# Fitting a minibinder to a ThiS family protein

A lone tryptophan sits on a strand of this target, a ThiS family protein from Bacillota. Around it, the binding site takes in neighboring strands, a short helix and a tail of serines and glycines. We start with a helical minibinder of 92 residues. Every structure and outcome here is a model's prediction, and none has been tested in the lab.

Target sequence: MAKVTVKLFGVMRLDSKISGAQIEIERISDIFNVLNENIKSEAPQEKLLSFNDAVVFVNGERCKKKSFKPSNGDEIWLMSPSSGG

Starting binder: DDYEKEYERYKKRLVKTYSKVMNKAYDALKNDKSLSKSDKEQIKRYVENAKDKKEFLFDNHKKLSLKSLKILFKIVNKALKELKELVKKLQQ

Backbone model:
């Protein structure tokens, strides 16, 4: 498990109503489970987040593996490559 | 060096595109009577998306690898293209 900072940008931030969170995860895919539980609770009308629809950066490097295991203190950036969501 | 040269080359082009697209979008929001409230809200959403992504890129470019920098420039340029196309579509 690693304590990471996650930040969302663009329409992903706007639609999810999440700009950032500090969470404990084992792998990158866990981020979407954690954030999606928040979306279900806080913005149930909004589309859930998917790794396949996201561009993910870990400490400024593009991450293409949802199984990647981050380290404590890693900063993870999420955004959609499109404006439509 | 190569990183700084590539950043400045991409930035120069992006700034020109950003200014043109944003000026047209803001002009539409301010002056175009044909746009409904819903149309204006959609334009505002696309404006905020492009602005947020561009500000993130400019604030954090030194933290990006060159490869990731190019990816982020592509994402911002695509957001600007989508905004441009949205405004054009809604003003028809």
């Amino acid at each position: 498990m690693a304590k990471v900072t996650v930040k969302l940008f663009g329409v992903m931030r706007l639609d999810s109503k999440i700009s950032g969170a500090q969470i404990e995860i084992e792998r990158i895919s866990d981020i979407f489970n954690v954030l999606n539980e928040n979306i279900k609770s806080e913005a149930p009308q909004e589309k859930l987040l998917s790794f396949n629809d996201a561009v993910v950066f870990v400490n400024g490097e593009r991450c293409k593996k949802k199984s990647f295991k981050p380290s404590n203190g890693d900063e993870i950036w999420l955004m959609s490559p499109s404006s439509g969501g | 060096d190569d990183y700084e040269k590539e950043y400045e080359r991409y930035k120069k082009r992006l700034v020109k595109t950003y200014s043109k697209v944003m000026n047209k979008a803001y002009d539409a929001l301010k002056n175009d009577k044909s746009l409904s409230k819903s149309d204006k809200e959609q334009i505002k959403r696309y404006v905020e998306n492009a602005k947020d992504k561009k500000e993130f890129l400019f604030d954090n470019h030194k933290k990006l690898s060159l490869k990731s920098l190019k990816i982020l420039f592509k994402i911002v340029n695509k957001a600007l293209k989508e905004l441009k196309e949205l405004v054009k579509k809604l003003q028809q």

The binder's second helix runs past the target's G10, V11 and tail toward that tryptophan, W77. A loop meets the target's turn at G60, and the third helix returns along the strands to the tail. Each mutant is compared with the baseline, the best design so far.

## The polar contacts and the loop

What happens with D52S and S65I, in the binder's second helix and loop?

Result: A large predicted loss. The model cannot place this mutant with confidence. In the baseline, D52 bonds to the target's G10 backbone and pairs with R13, while S65 bonds to the target's G60 and E61. Losing either the charge or the hydroxyl could be responsible.

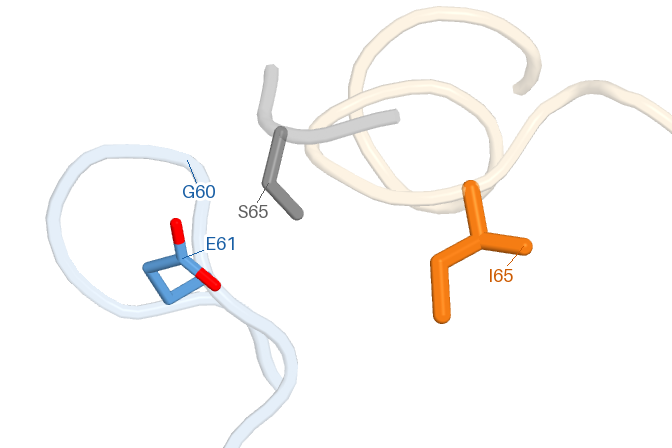
S65I laid onto the earlier pose beside the target's G60 and E61, with the old side chain gray, the new one orange and target residues blue. Each close-up shows one of several predicted models, with close polar atoms joined by dashes; the text counts only contacts that most of the models share.

How do R45N and N49V, a turn apart on the second helix, fare?

Result: The pair is predicted to be strongly deleterious, leaving no reliable pose. Binder R45 normally forms a salt bridge with the target's D15, and N49 hydrogen-bonds to the target's V11 backbone and S83. Asparagine lacks arginine's reach and charge, and valine's side chain cannot hydrogen-bond.

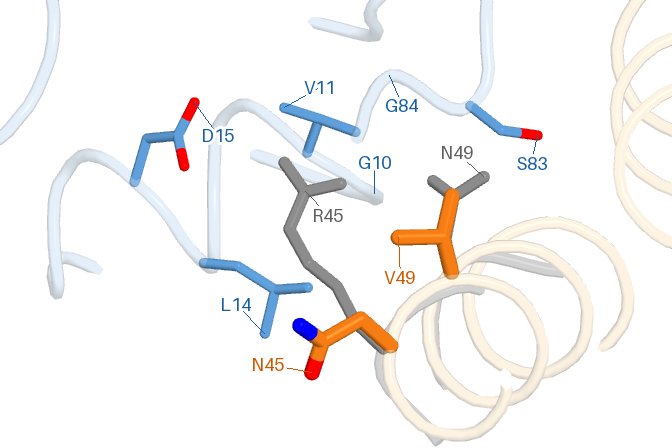
N49V and R45N with the target's G10, V11, D15 and S83.

What about Y46H on the second helix, with I75W and E82Q on the third?

Result: This mutant is far less likely to bind, by the model, and its position is uncertain. Binder Y46 and E82 originally meet the target's S83, while I75 nestles against V55, M79 and P81. Tryptophan may overfill that space, but the swaps cannot be judged separately.

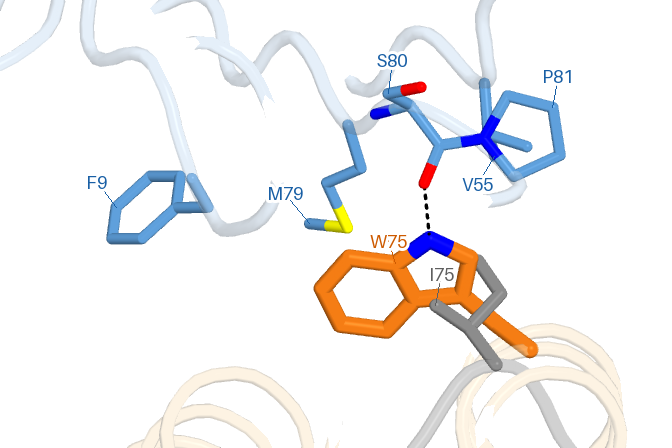
I75W among the target's V55, M79 and P81.

What does S65T do on its own?

Result: It comes out far behind in the prediction. Threonine only grazes the target's G60, losing serine's bonds to G60 and E61, and binder L64 slips off the target's F57. The added methyl group, branching close to the backbone, may fit poorly in these surroundings.

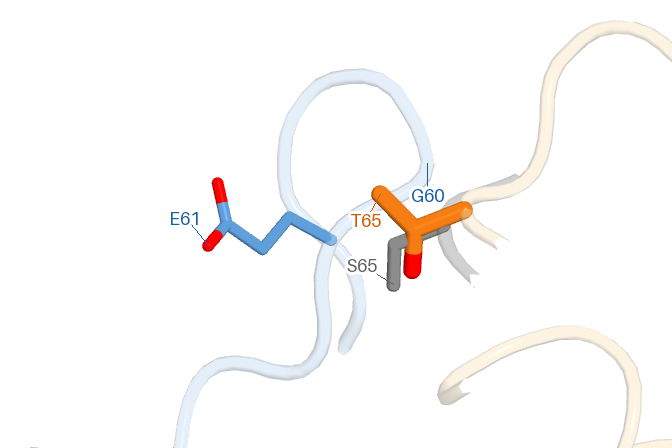
S65T beside the target's G60 and E61.

And S65R, at the same loop position?

Result: The swap is predicted to be neutral, so the baseline stays. Arginine keeps the backbone-to-backbone bond with the target's G60 and forms a salt bridge with E61. There seems to be room for a long side chain, provided the backbone stays seated.

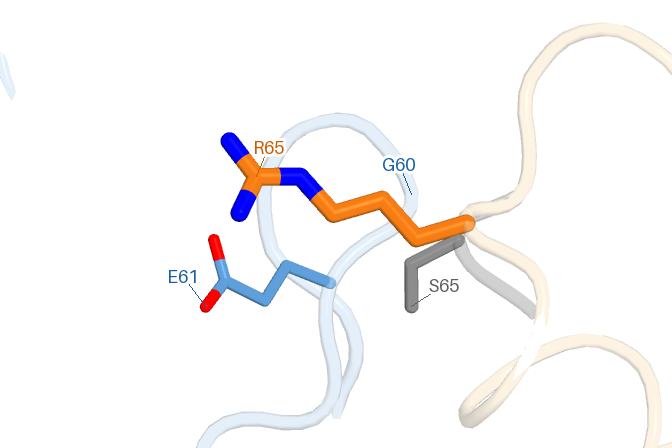
S65R beside the target's G60 and E61.

## The target's tail and short helix

What follows from E82Y, late in the binder's third helix?

Result: The mutant is expected to be a weaker binder. Tyrosine still lies against the target's S82 and S83, but glutamate's hydrogen bonds to S83 disappear, as does the one from binder N49. A carboxylate probably suits this serine's hydroxyl and backbone better than a ring does.

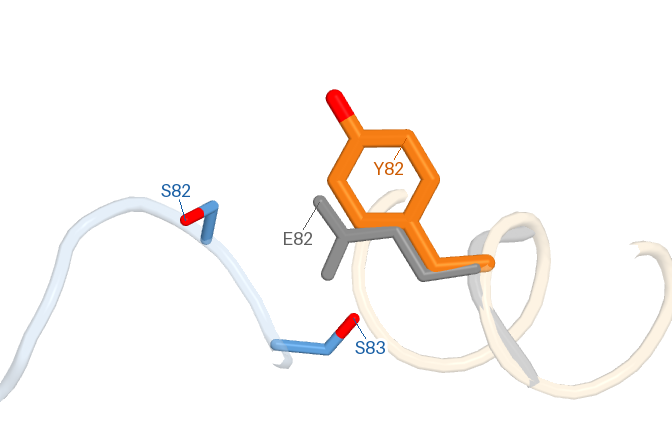
E82Y with the target's S82 and S83.

How does N49V combine with E82S?

Result: The model predicts a large loss. Binder V49 touches the target's V11 and S83 without asparagine's hydrogen bonds. The new serine bonds to the target's S83 but no longer to its backbone. Thinning this polar network is the likely cost.

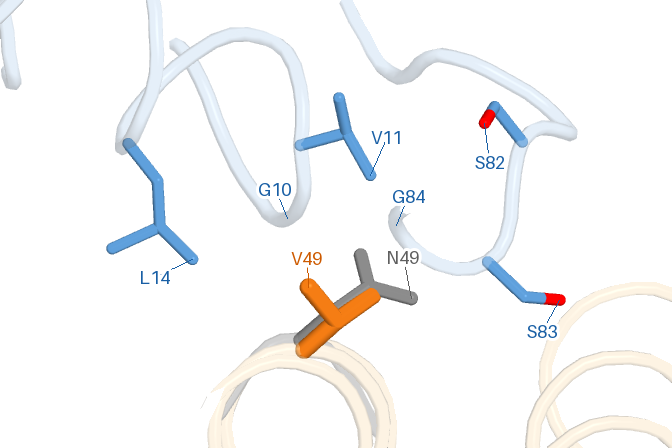
N49V near the target's G10, V11 and S83.

What comes of E48Y, on the second helix?

Result: It is predicted to be beneficial and becomes the baseline. Glutamate hardly reaches the target's L14, whereas tyrosine rests against both L14 and G10. The ring plausibly covers nonpolar surface that a charged side chain leaves unused, outweighing binder N49's lost contact with G10.

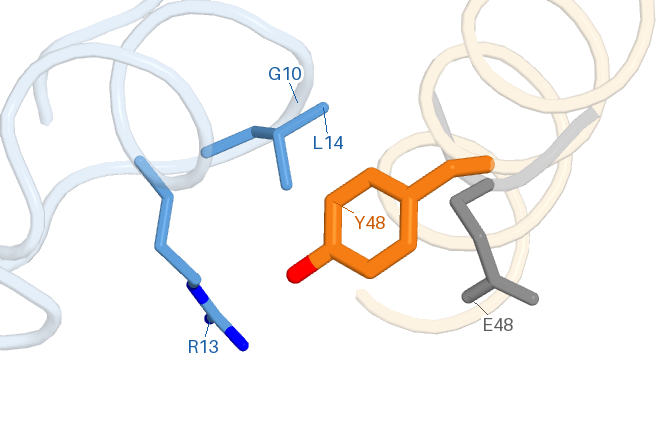
E48Y with the target's G10, R13 and L14.

## Between the strands and the tail

With Y48 in place, how do R45N and F56I perform?

Result: They come out far behind in the prediction. Binder N45 loses hold of the target's V11 and D15. Farther along the helix, F56 spans the target's F9, W77 and M79, but isoleucine reaches only F9. A salt bridge and a broad nonpolar contact vanish together, and either could matter.

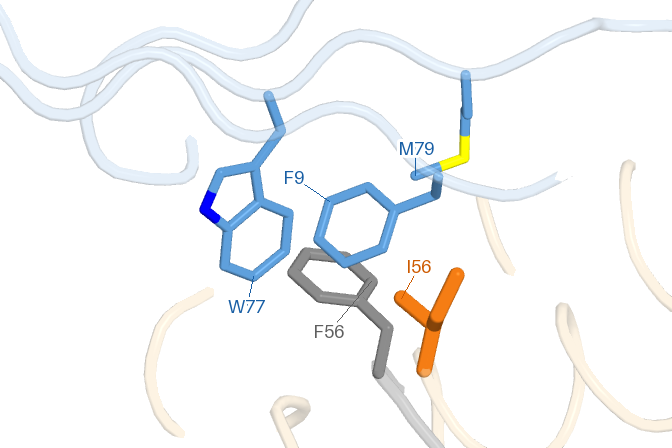
F56I facing the target's F9, W77 and M79.

What is the effect of L64Y in the loop, together with E82I?

Result: A much weaker binder is expected. Binder Y64 keeps leucine's contacts with the target's G60 and W77 but misses F57. Isoleucine at 82 touches the tail serines without hydrogen bonding, so both ends of the interface give something up.

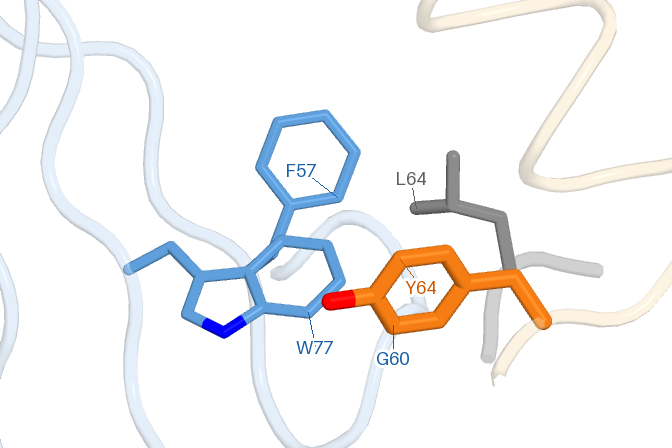
L64Y near the target's F57, G60 and W77.

What about Y46V, N49E and E82D, which all face the tail?

Result: The combination is predicted to be strongly deleterious. Binder V46 only brushes the tail, and E49 trades its bonds with the target's V11 and S83 for one with S80. D82 keeps its charge but stops bonding to the target's S83, suggesting that reach matters too.

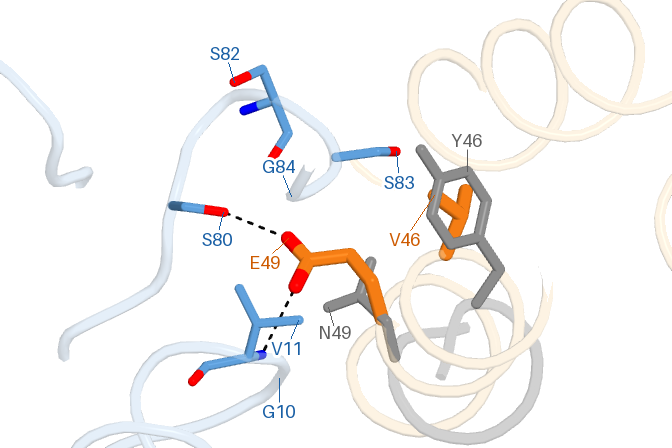
N49E and Y46V with the target's V11, S80 and S83.

How does the binder respond to Y46Q, K53R and L64E?

Result: It is far less likely to bind, by the model, which finds no dependable placement. In the baseline, Y46 touches the target's S83, K53 bonds to its S80 backbone, and L64 lies against its F57 and W77. A charge beside those rings is one plausible problem.

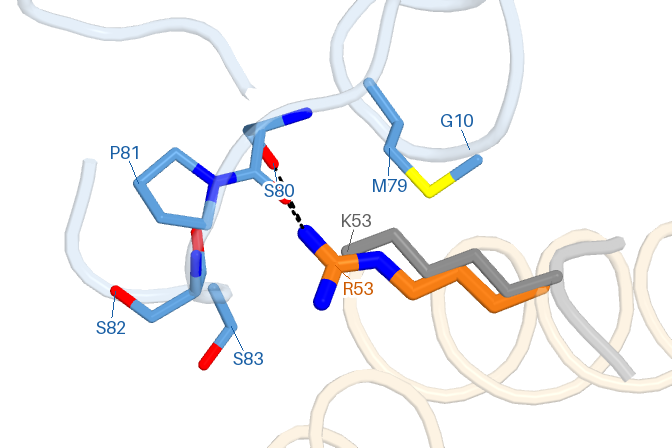
K53R near the target's G10, M79 and S80.

What do S68K, I71D and A79Y do to the third helix?

Result: They bring a large predicted loss, with no trustworthy pose. Binder S68 normally bonds to the backbone of the target's G60 and R62, I71 leans on R62, and A79 skims S83. Larger side chains at 68 and 79 might crowd the interface, though no swap is isolated.

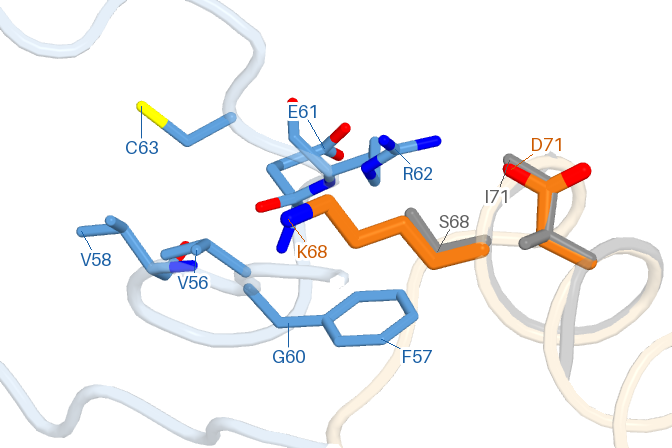
S68K and I71D laid onto the earlier pose near the target's F57, G60 and R62.

Where do K53Y and E82F leave the design?

Result: The pair is predicted to be neutral and is not kept. Binder Y53 preserves the bond to the target's S80 backbone and its contact with M79, and adds F9. Binder F82 and N49 make no hydrogen bonds to the target's S83, while Y48 gains one to R13. The gains and losses may cancel.

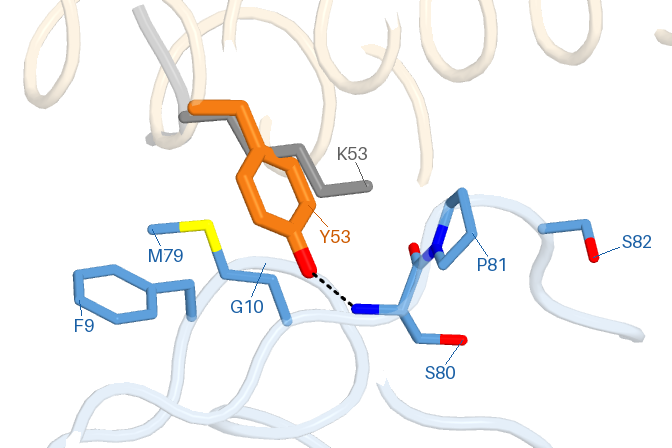
K53Y with the target's F9, M79 and S80.

## Around the target's G60 turn

What happens when S65T is paired with S68G?

Result: The mutant comes out ahead in the prediction, and both swaps join the baseline. Binder T65 holds the backbone-to-backbone bond with the target's G60, bonds further to that backbone, and engages E61. G68 gives up serine's hydrogen bonds, while binder N60 reaches the target's W77 and R45 bonds to the tail backbone.

Since S65T alone fares badly in the starting design, glycine may be making room for threonine. S68G is never tested alone, however.

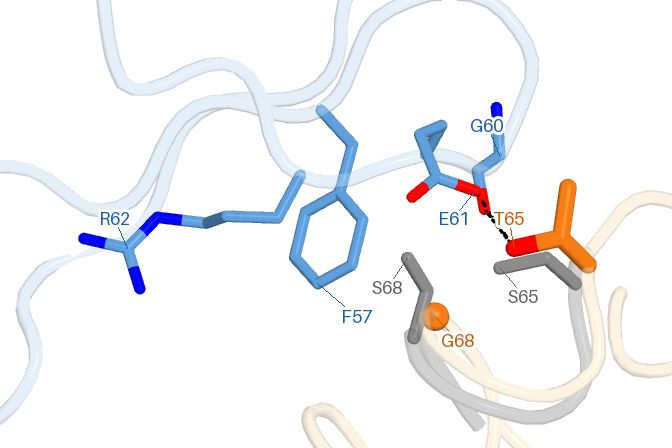
S65T and S68G with the target's F57, G60, E61 and R62.

How do D1S, I71D and E85D fare together?

Result: They give a predicted gain and are all carried forward. Binder positions 1 and 85 have no lasting target contact before or after. D71 sits more loosely against the target's F57 and R62 than isoleucine does. Attraction to R62 is conceivable, but no salt bridge appears, and the contacts do not explain the gain.

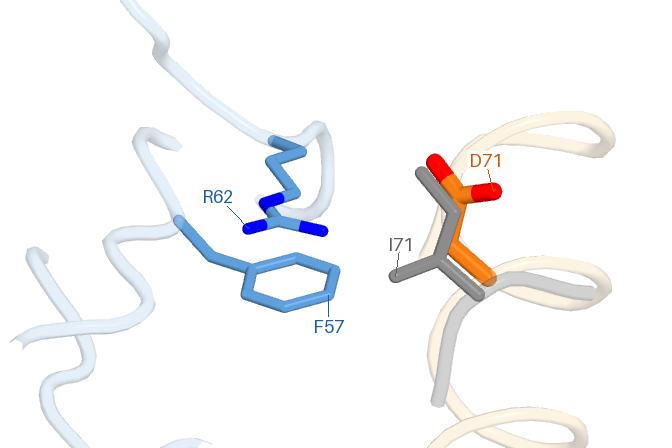
I71D near the target's F57 and R62.

## The second helix and the adjoining loop

What do R45M and D52E do to this baseline?

Result: The mutant is expected to be a much weaker binder. M45 loses arginine's links to the target's V11, D15 and tail. E52 keeps its charge yet loses the target's R13 and its bond to G10. Binder N49 also leaves V11, suggesting that this whole stretch loosens.

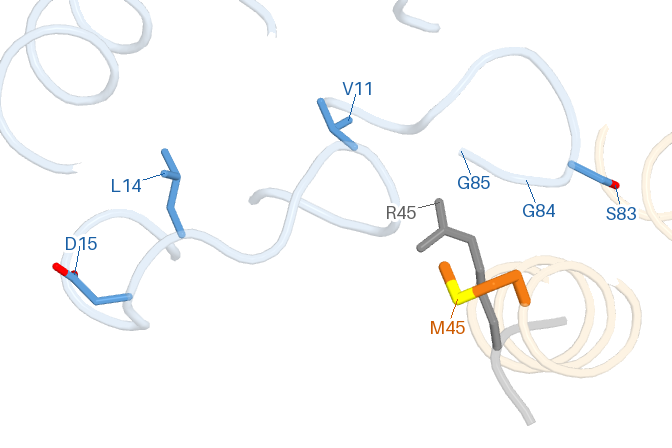
R45M near the target's V11, D15, S83 and G84.

What does L64Y do alone?

Result: It is predicted to be deleterious. Tyrosine again misses the target's F57, while binder N60 loses W77 and T65 loses its hydrogen bond to E61. Leucine's compact shape probably fits between the target's rings with less disturbance to its neighbors.

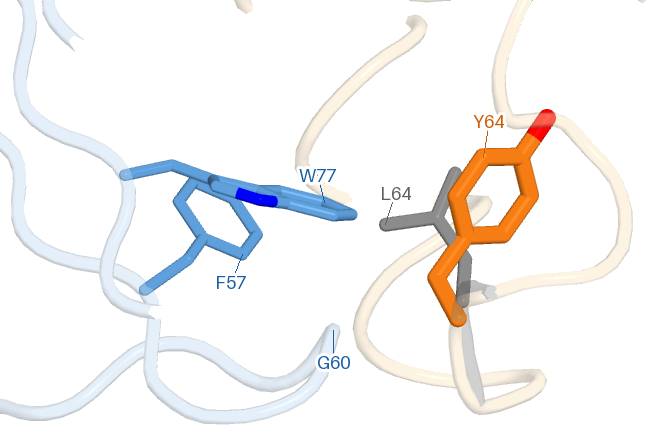
L64Y beside the target's F57, G60 and W77.

What about N49L and K63N on the second helix, with K67Y on the third?

Result: The prediction shows a large loss. Binder L49 touches the target's G10 and V11 but has no side-chain hydrogen bonds, and R45 releases the tail. N63 escapes the like charge of the target's K7 but forfeits a salt bridge with E75. Position 67 remains peripheral, so the lost polar contacts are the likelier cause.

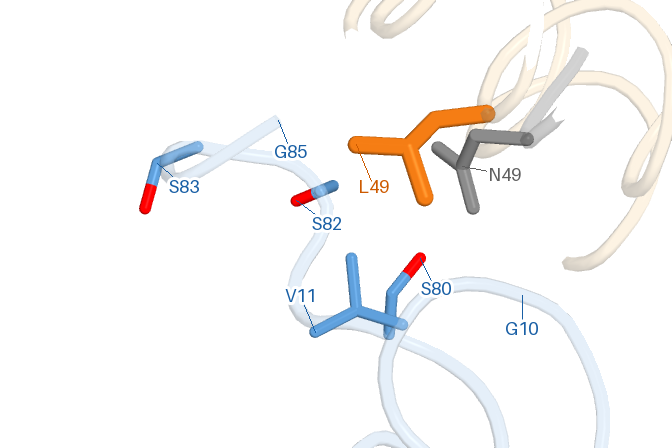
N49L with the target's G10, V11 and S83.

## What this target wants

The best design carries D1S, E48Y, S65T, S68G, I71D and E85D. It comes out far ahead of the start in the prediction, with a confidently modelled interface.

Best binder: SDYEKEYERYKKRLVKTYSKVMNKAYDALKNDKSLSKSDKEQIKRYVYNAKDKKEFLFDNHKKLTLKGLKDLFKIVNKALKELKDLVKKLQQ

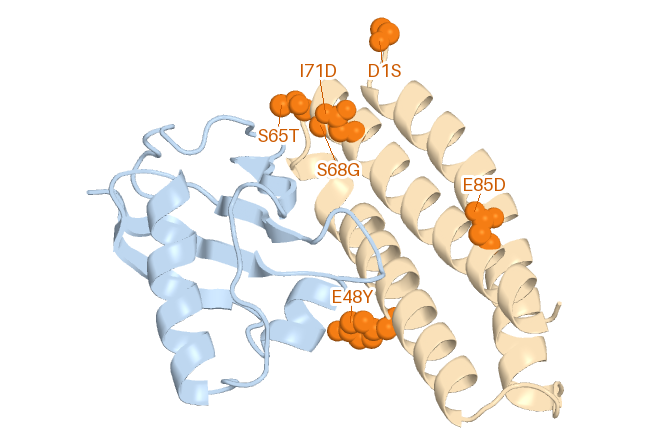
The whole final complex, with the target pale blue, the binder pale orange and side chains that differ from the start as orange spheres.

The predictions favor precise polar partners for the target's short helix and tail: binder R45 for D15, D52 for R13, N49 for V11 and S83, and E82 for S83. Every mutant altering 45, 49 or 52 falls far behind, although each carries other swaps too.

They also favor nonpolar cover of the right shape: binder Y48 over the target's G10 and L14, F56 against F9 and W77, and L64 between F57 and W77. At the target's G60 turn, they favor keeping the backbone bond from binder position 65, with threonine there when glycine occupies 68.

By the model, the things to avoid are tyrosine at 64, threonine at 65 beside the original S68, and giving up hydrogen bonds to the target's tail without gaining something elsewhere.